Mutations in a minibinder directed at 6,7-dimethyl-8-ribityllumazine synthase

The target was bacterial 6,7-dimethyl-8-ribityllumazine synthase.

Target sequence: MLNAKKGHSKKNDGSKLKIGIVVSQFNSNITKSMLDGALETLKENKVKAGNIKTVWVPGSFEIPLACQRLAQTKKYDALVAIGCVIKGQTDHYYYICNESSRGIMDVMLKFDIPIGFGVLTCNNLKQAQVRSRGKENKGREAAEAALMMINKV

Starting binder sequence: MSSSSSSSSLSSEAEELVREAEEVKRRASRAIPSANEKQAFRLEAYINSLDSIIDEVRRSRDDVLALRQFMREMRFLRESAEELLAEAA

Backbone model:
Amino acid sequence: MLNAKKGHSKKNDGSKLKIGIVVSQFNSNITKSMLDGALETLKENKVKAGNIKTVWVPGSFEIPLACQRLAQTKKYDALVAIGCVIKGQTDHYYYICNESSRGIMDVMLKFDIPIGFGVLTCNNLKQAQVRSRGKENKGREAAEAALMMINKV
Amino acid sequence: MSSSSSSSSLSSEAEELVREAEEVKRRASRAIPSANEKQAFRLEAYINSLDSIIDEVRRSRDDVLALRQFMREMRFLRESAEELLAEAA
């Protein structure tokens, strides 16, 4: 049993936390489903709906800038980044995946803000669908990661 | 003048979109008391997103490119909220 019981109790009470979510419009059926999972996770952790700001951007390439703009306000305890890039939808699949991931990491480290990483990079739509629903929902996982890192040393 | 007409047309389109977004917000607010906890939470989060984008559209009236970008986002959010309202019905 971890000595972090007090921290675990506080982590389960997110009623004062302010969360920003950046969601890609590209592949919106997938990203909407991931957003639903993230919202459910935030609700389960007592985050108030009024303390959640959701920003929609055209695609995953735009996620890092939106994350930076939210981080710069200093209003948020954590961010969640949600996107979906499917191989074959663009000739630049590899670059979009790498640069969006690098950009999100850069923002997280530069502004010292947790950013839950929910950018799916998949070979096909079926893989994306599986990872956007139920217990496999990567939006849920990203929100969980973001919450776990708040107040971590 | 045709340039006058073009500017008026974009501003008129933005005003119409704002009215539509405000109407969806009102319907979402009215649905919350009878929605289950999960759906009520989602509706409230969408209301907050709609509030934010409406403010951005209003602040961007003098920047055509920004205005078009925010109008596109607002249409997307309104449609998404409509889908959620249909699920909650």

All structures were computed, and each effect was derived by comparing predicted interfaces rather than by measurement.

The combination of Arg42→Val, Leu77→Arg and Ser80→Ala, compared with the starting binder, was predicted to reduce affinity greatly. Originally, Arg42 in helix 2 formed a salt bridge with target Asp36, while in helix 3 Leu77 lay against target Trp56 and Ser80 hydrogen-bonded to target Lys32. The variant could not be placed reliably, and the starting design remained the incumbent.

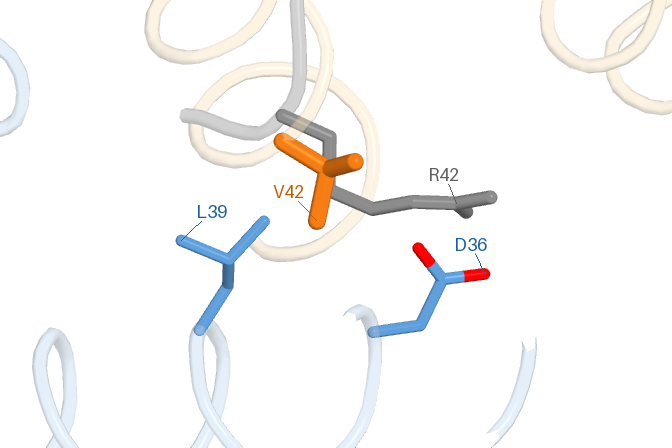
Arg42→Val is shown near target Asp36 and Leu39, with the old side chain gray, the new one orange and target residues blue. Dashes in these pictures mark polar contacts in a single prediction; a bond that most other predictions lack is treated as absent in the text.

According to the prediction, Glu37→Ser with Phe76→Arg made the binder worse at holding the target. Glu37 in helix 2 had paired with target Lys43, and Phe76 in helix 3 had rested against target Gln25, Ser28 and Trp56. The rejected variant's pose was uncertain, but losing either the charge pair or the aromatic packing may have mattered.

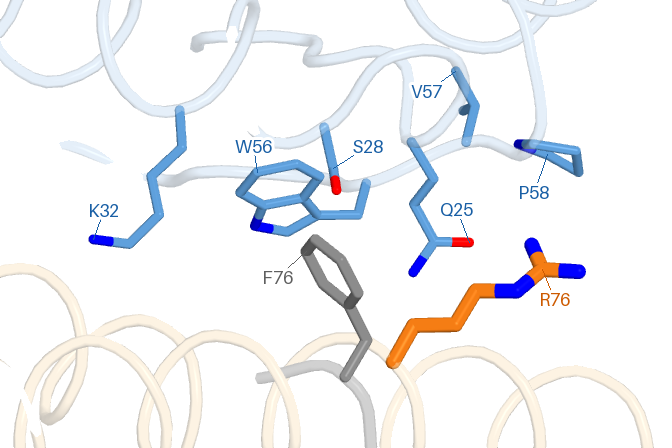
Phe76→Arg is shown with target Gln25, Ser28 and Trp56.

When Ser49→Tyr, Ser80→Asn and Glu83→Lys were introduced into the incumbent, modelled binding declined sharply. No dependable pose emerged, and none was kept. Ser49 in helix 2 had only grazed target Thr54, where tyrosine may have been too bulky. In helix 3, Ser80 and Glu83 had both engaged target Lys32, which a lysine at position 83 might repel.

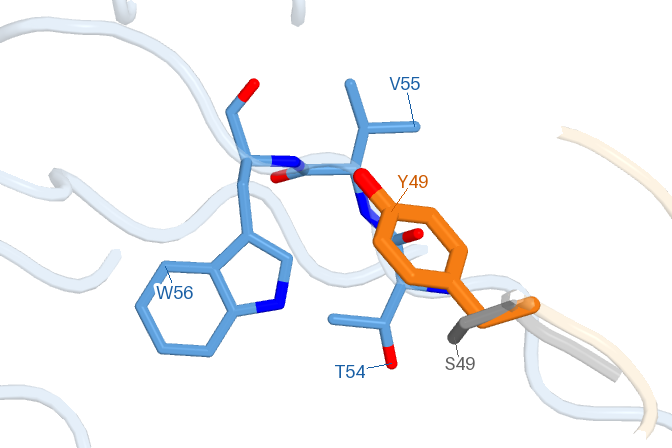
Ser49→Tyr is overlaid on the earlier pose beside target Thr54, Val55 and Trp56.

In this binder, Gln69→Arg boosted predicted binding and was carried forward. Neither side chain at this helix 3 position made a persistent contact with the target, so the contacts did not explain the gain.

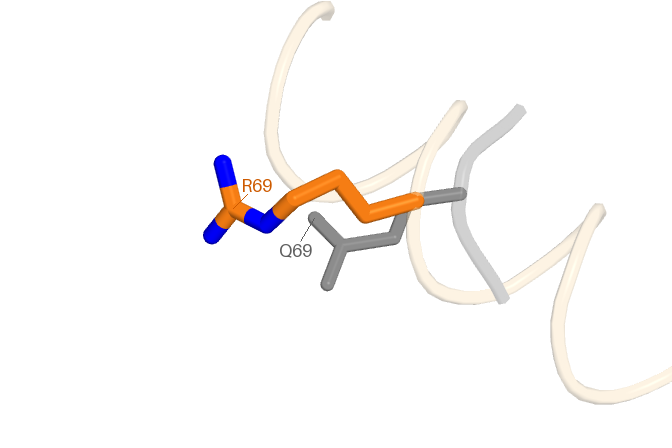
Gln69→Arg is shown with no target residue near enough to draw.

Arg72→Phe with Glu73→Ser was computed to be favorable for binding, and both were retained. In helix 3, Arg72 had only brushed target Gln25, whereas Phe72 packed against target Gln25, Trp56, Val57 and Pro58, a largely nonpolar patch that plausibly suited a ring. Ser73 preserved the glutamate's packing and backbone hydrogen bond with target Trp56. Elsewhere, binder Tyr46 and Asn48 gained contacts with target Leu35 and Gly50, respectively, while binder Glu44 and Phe76 lost some packing.

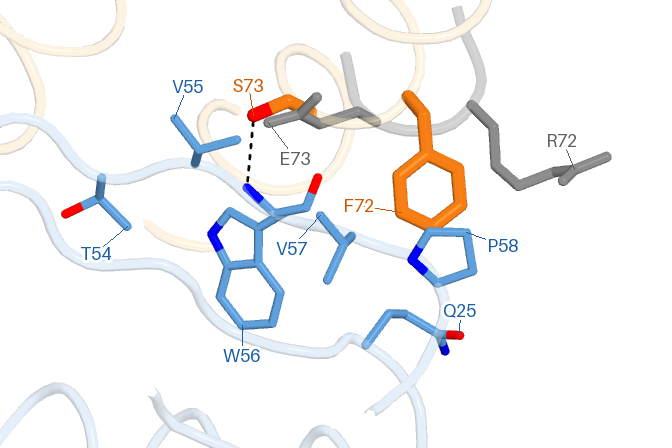
Arg72→Phe and Glu73→Ser are shown with target Gln25, Trp56, Val57 and Pro58.

Glu37→Asp with Phe41→Met, compared with the incumbent, was predicted to reduce affinity greatly. In helix 2, Glu37 had paired with target Lys43, and Phe41 had nestled among target Leu39, Lys43, Val47, Lys48, Ala49 and Ile52. A shorter acid might not reach as far, and methionine might fill the site poorly, but the discarded variant gave no reliable pose to confirm either idea.

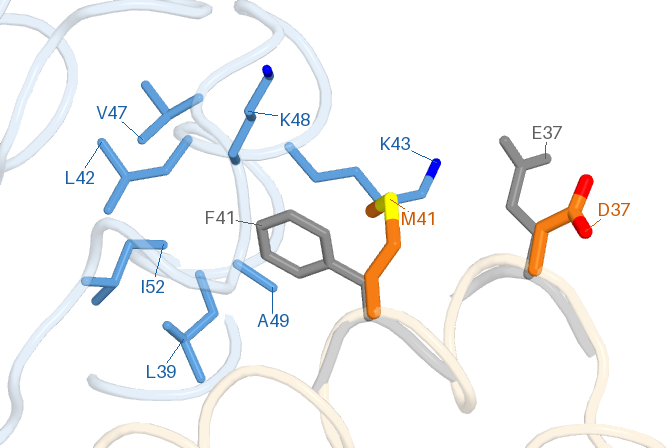
Glu37→Asp and Phe41→Met are overlaid on the earlier pose near target Leu39, Lys43 and Ile52.

According to the prediction, Phe41→Tyr with Asn48→His made the binder better at holding the target. Tyr41 kept most of the ring packing and added hydrogen bonds to the backbone of target Lys43 and Val47, presumably through its hydroxyl. Further along helix 2, His48 maintained the asparagine's packing and backbone hydrogen bond at target Gly50 but lost the bond to target Ile52. Both entered the incumbent.

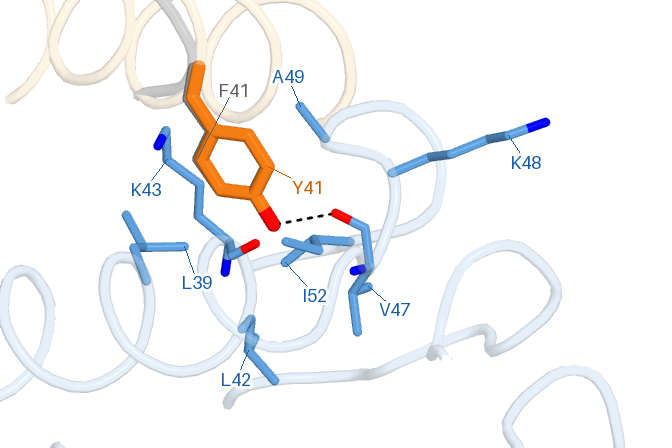
Phe41→Tyr is shown with target Lys43, Val47, Ala49 and Ile52.

When Glu37→Gln, His48→Thr and Phe72→Trp were introduced, predicted binding fell steeply, and the incumbent stood. Gln37 lost the salt bridge to target Lys43, and Thr48 touched target Gly50 without hydrogen-bonding to it. Trp72 still met target Gln25 and Pro58 but no longer Trp56 or Val57, suggesting that the larger ring fitted poorly. Any of these losses could have contributed.

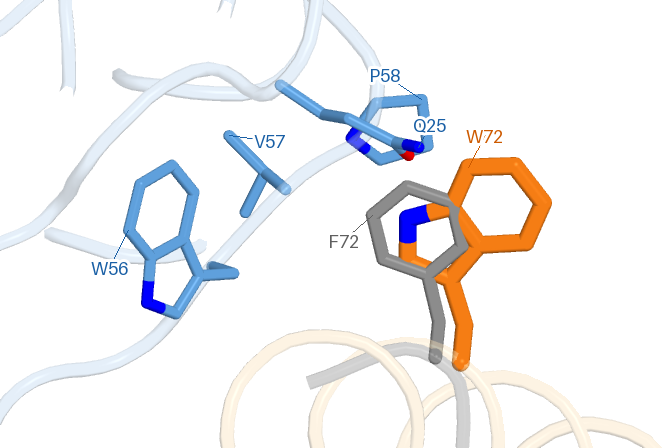
Phe72→Trp is shown with target Gln25, Trp56, Val57 and Pro58.

In this binder, Arg42→Thr with Tyr46→Arg greatly reduced modelled binding and was dropped. Thr42 gave up the salt bridge to target Asp36 and scarcely reached target Leu39. One helical turn away, Arg46, like the tyrosine, only skimmed target Leu35, Asp36 and Leu39, so apparently nothing replaced the lost interaction.

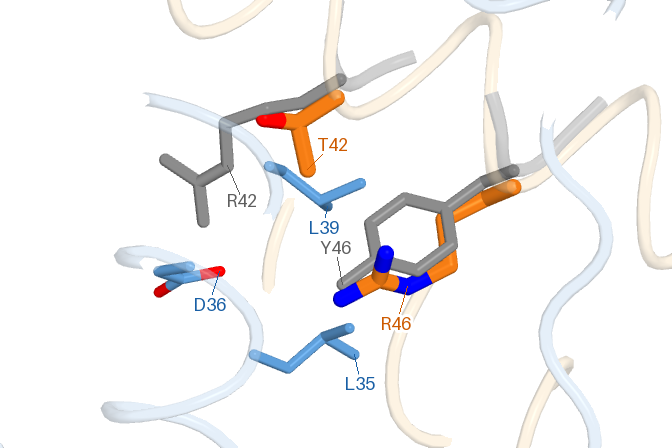
Arg42→Thr and Tyr46→Arg are shown with target Leu35, Asp36 and Leu39.

Phe72→Ile was predicted to be unfavorable for binding. Isoleucine retained contact with target Pro58 but lost target Gln25, Trp56 and Val57. Because this mutation was made alone, it suggested that hydrophobicity was insufficient here without the reach and flat face of phenylalanine, which was kept.

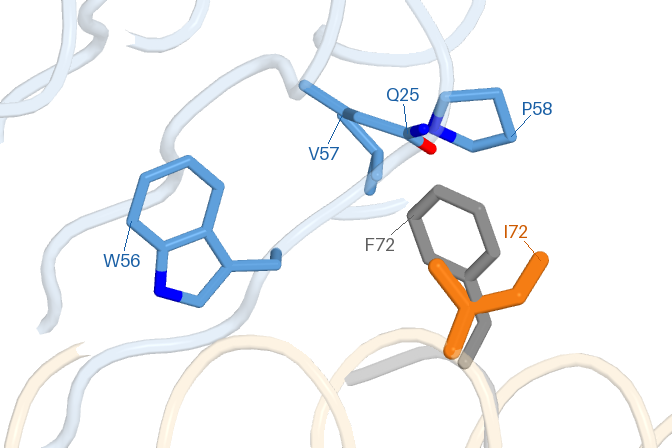
Phe72→Ile is shown with target Gln25, Trp56, Val57 and Pro58.

The combination of Phe76→Asn, Leu77→Asn and Arg78→Val, compared with the incumbent, was predicted to enhance affinity. Asn76 preserved packing against target Gln25 and Trp56 and added a hydrogen bond to that glutamine. Asn77 exchanged leucine's packing against target Thr54 and Trp56 for a hydrogen bond to the Thr54 backbone. Position 78 made no lasting contact before or after. Amides may have suited the polar groups around this target strand, and all three helix 3 mutations were adopted.

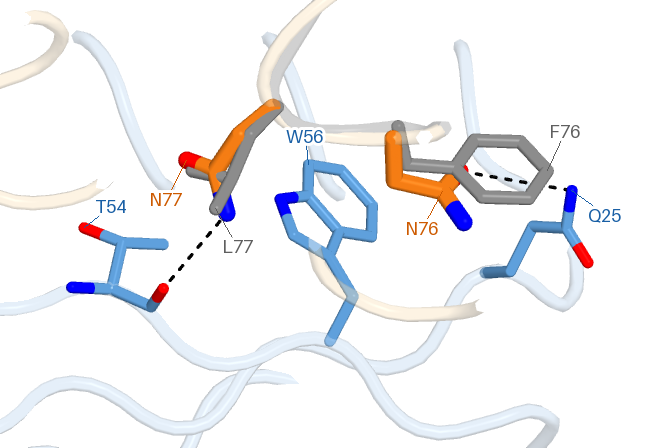
Phe76→Asn and Leu77→Asn are shown with target Gln25, Thr54 and Trp56.

According to the prediction, Arg42→Phe, Ser49→Thr and Ser80→Phe together made the binder far worse at holding the target. In the incumbent, Arg42 paired with target Asp36, Ser49 hydrogen-bonded to the backbone of target Thr54, and Ser80 lightly touched target Lys32 and Trp56. The variant lacked a trustworthy pose to explain the loss and was set aside.

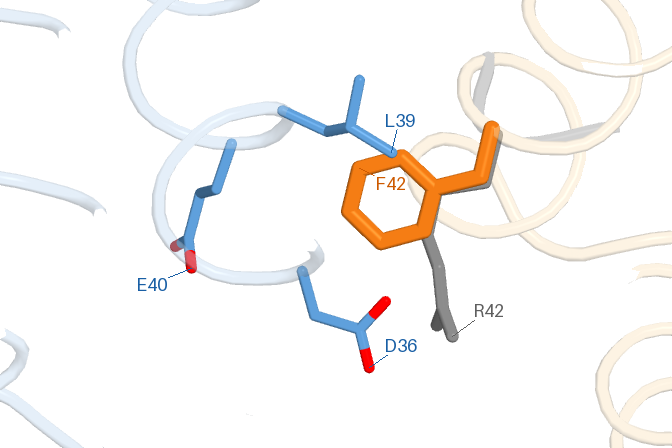
Arg42→Phe is overlaid on the earlier pose beside target Asp36, Leu39 and Glu40.

When Arg42→Phe and Ser80→Phe were introduced into the incumbent, computed binding declined sharply, so this loss did not require Ser49→Thr. The pose was again unresolved, and neither mutation was kept. A large ring at position 80 may have crowded target Lys32 and Trp56, although its effect was not isolated.

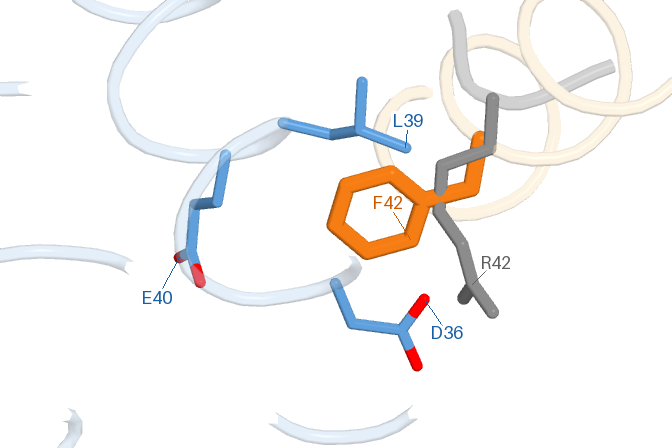
Arg42→Phe is shown with target Asp36, Leu39 and Glu40.

In this binder, Arg42→Phe, Ser49→Thr and Ser52→Glu together boosted predicted binding, and all three helix 2 mutations were retained. Phe42 traded the salt bridge for packing against target Asp36, Leu39 and Glu40. Thr49 kept the backbone hydrogen bond to target Thr54, packed against that residue and also bonded to the backbone of target Ile52. Glu52 replaced a hydrogen bond to target Lys53 with a salt bridge, while binder Glu79 lost its pairing with target Lys32. Before this variant was adopted, however, another had been compared with the same incumbent: Ser73→Asp with Glu79→Pro was predicted to be strongly unfavorable for binding and was rejected without a reliable pose. Ser73 had hydrogen-bonded to the backbone of target Trp56, and Glu79 had paired with target Lys32. Proline may have distorted helix 3, or aspartate may have fitted poorly against the target strand.

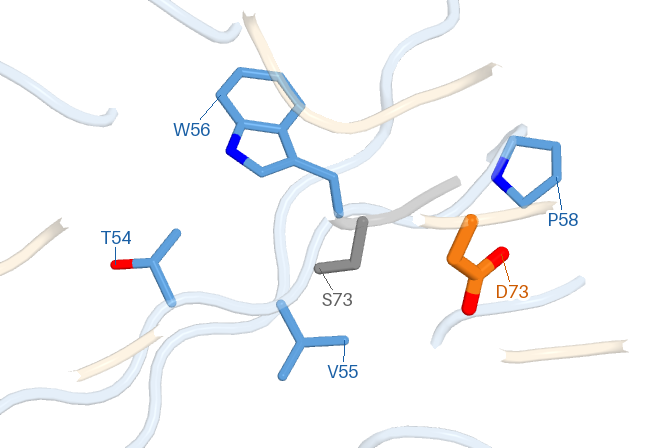
Ser73→Asp is shown with target Thr54, Val55, Trp56 and Pro58.

The predicted gain from Arg42→Phe, Ser49→Thr and Ser52→Glu showed that Phe42 could be accommodated. It pointed to Ser80→Phe as the likelier cause of the earlier losses with Phe42, although compensation by Glu52 could not be excluded.

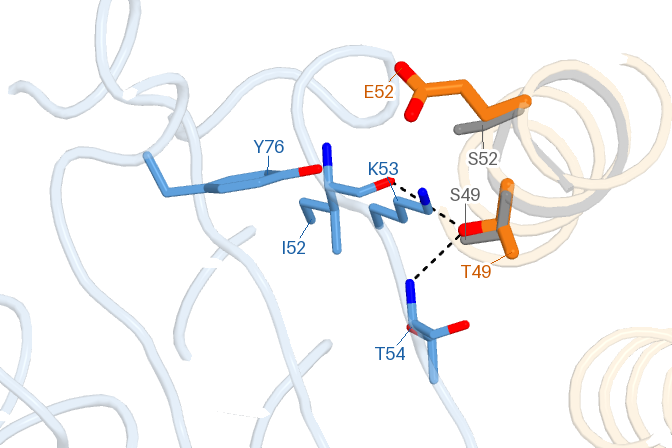
Ser49→Thr and Ser52→Glu are shown with target Ile52, Lys53, Thr54 and Tyr76.

The variant carrying Phe42, Thr49 and Glu52 was the best overall, with a confidently modelled interface and far better predicted binding than the starting design.

Final binder sequence: MSSSSSSSSLSSEAEELVREAEEVKRRASRAIPSANEKQAYFLEAYIHTLDEIIDEVRRSRDDVLALRRFMFSMRNNVESAEELLAEAA

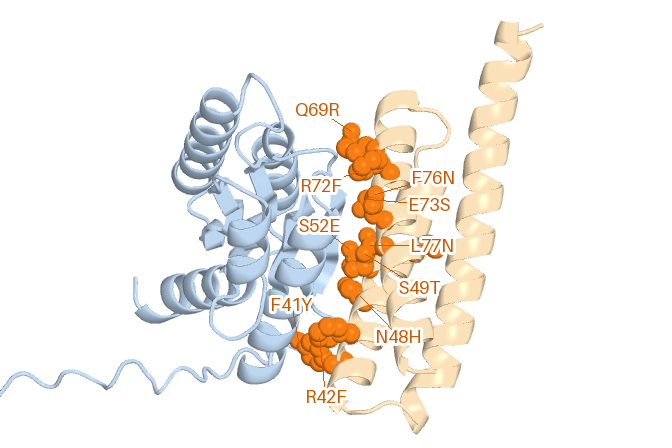
The final complex is shown with the target pale blue, the binder pale orange and side chains differing from the start as orange spheres.

Overall, the predictions favored aromatic side chains at binder positions 41 and 72: tyrosine beside target Lys43 and Val47, and phenylalanine against target Trp56 to Pro58. Binder Phe42 was accommodated over target Leu39. Polar binder residues His48, Thr49, Ser73 and Asn77 hydrogen-bonded to the target backbone between Gly50 and Trp56, with binder Asn76 beside target Gln25. Complementary charges completed the interface, pairing binder Glu37 with target Lys43, binder Lys38 with target Glu40, binder Glu52 and Glu56 with target Lys53, and binder Glu83 with target Lys32. The predictions disfavored isoleucine at binder position 72. With less certainty, since these mutations came in groups, they also argued against tryptophan at 72, methionine at 41, small side chains at 42, proline within helix 3, and replacement of binder Glu37 or Ser80.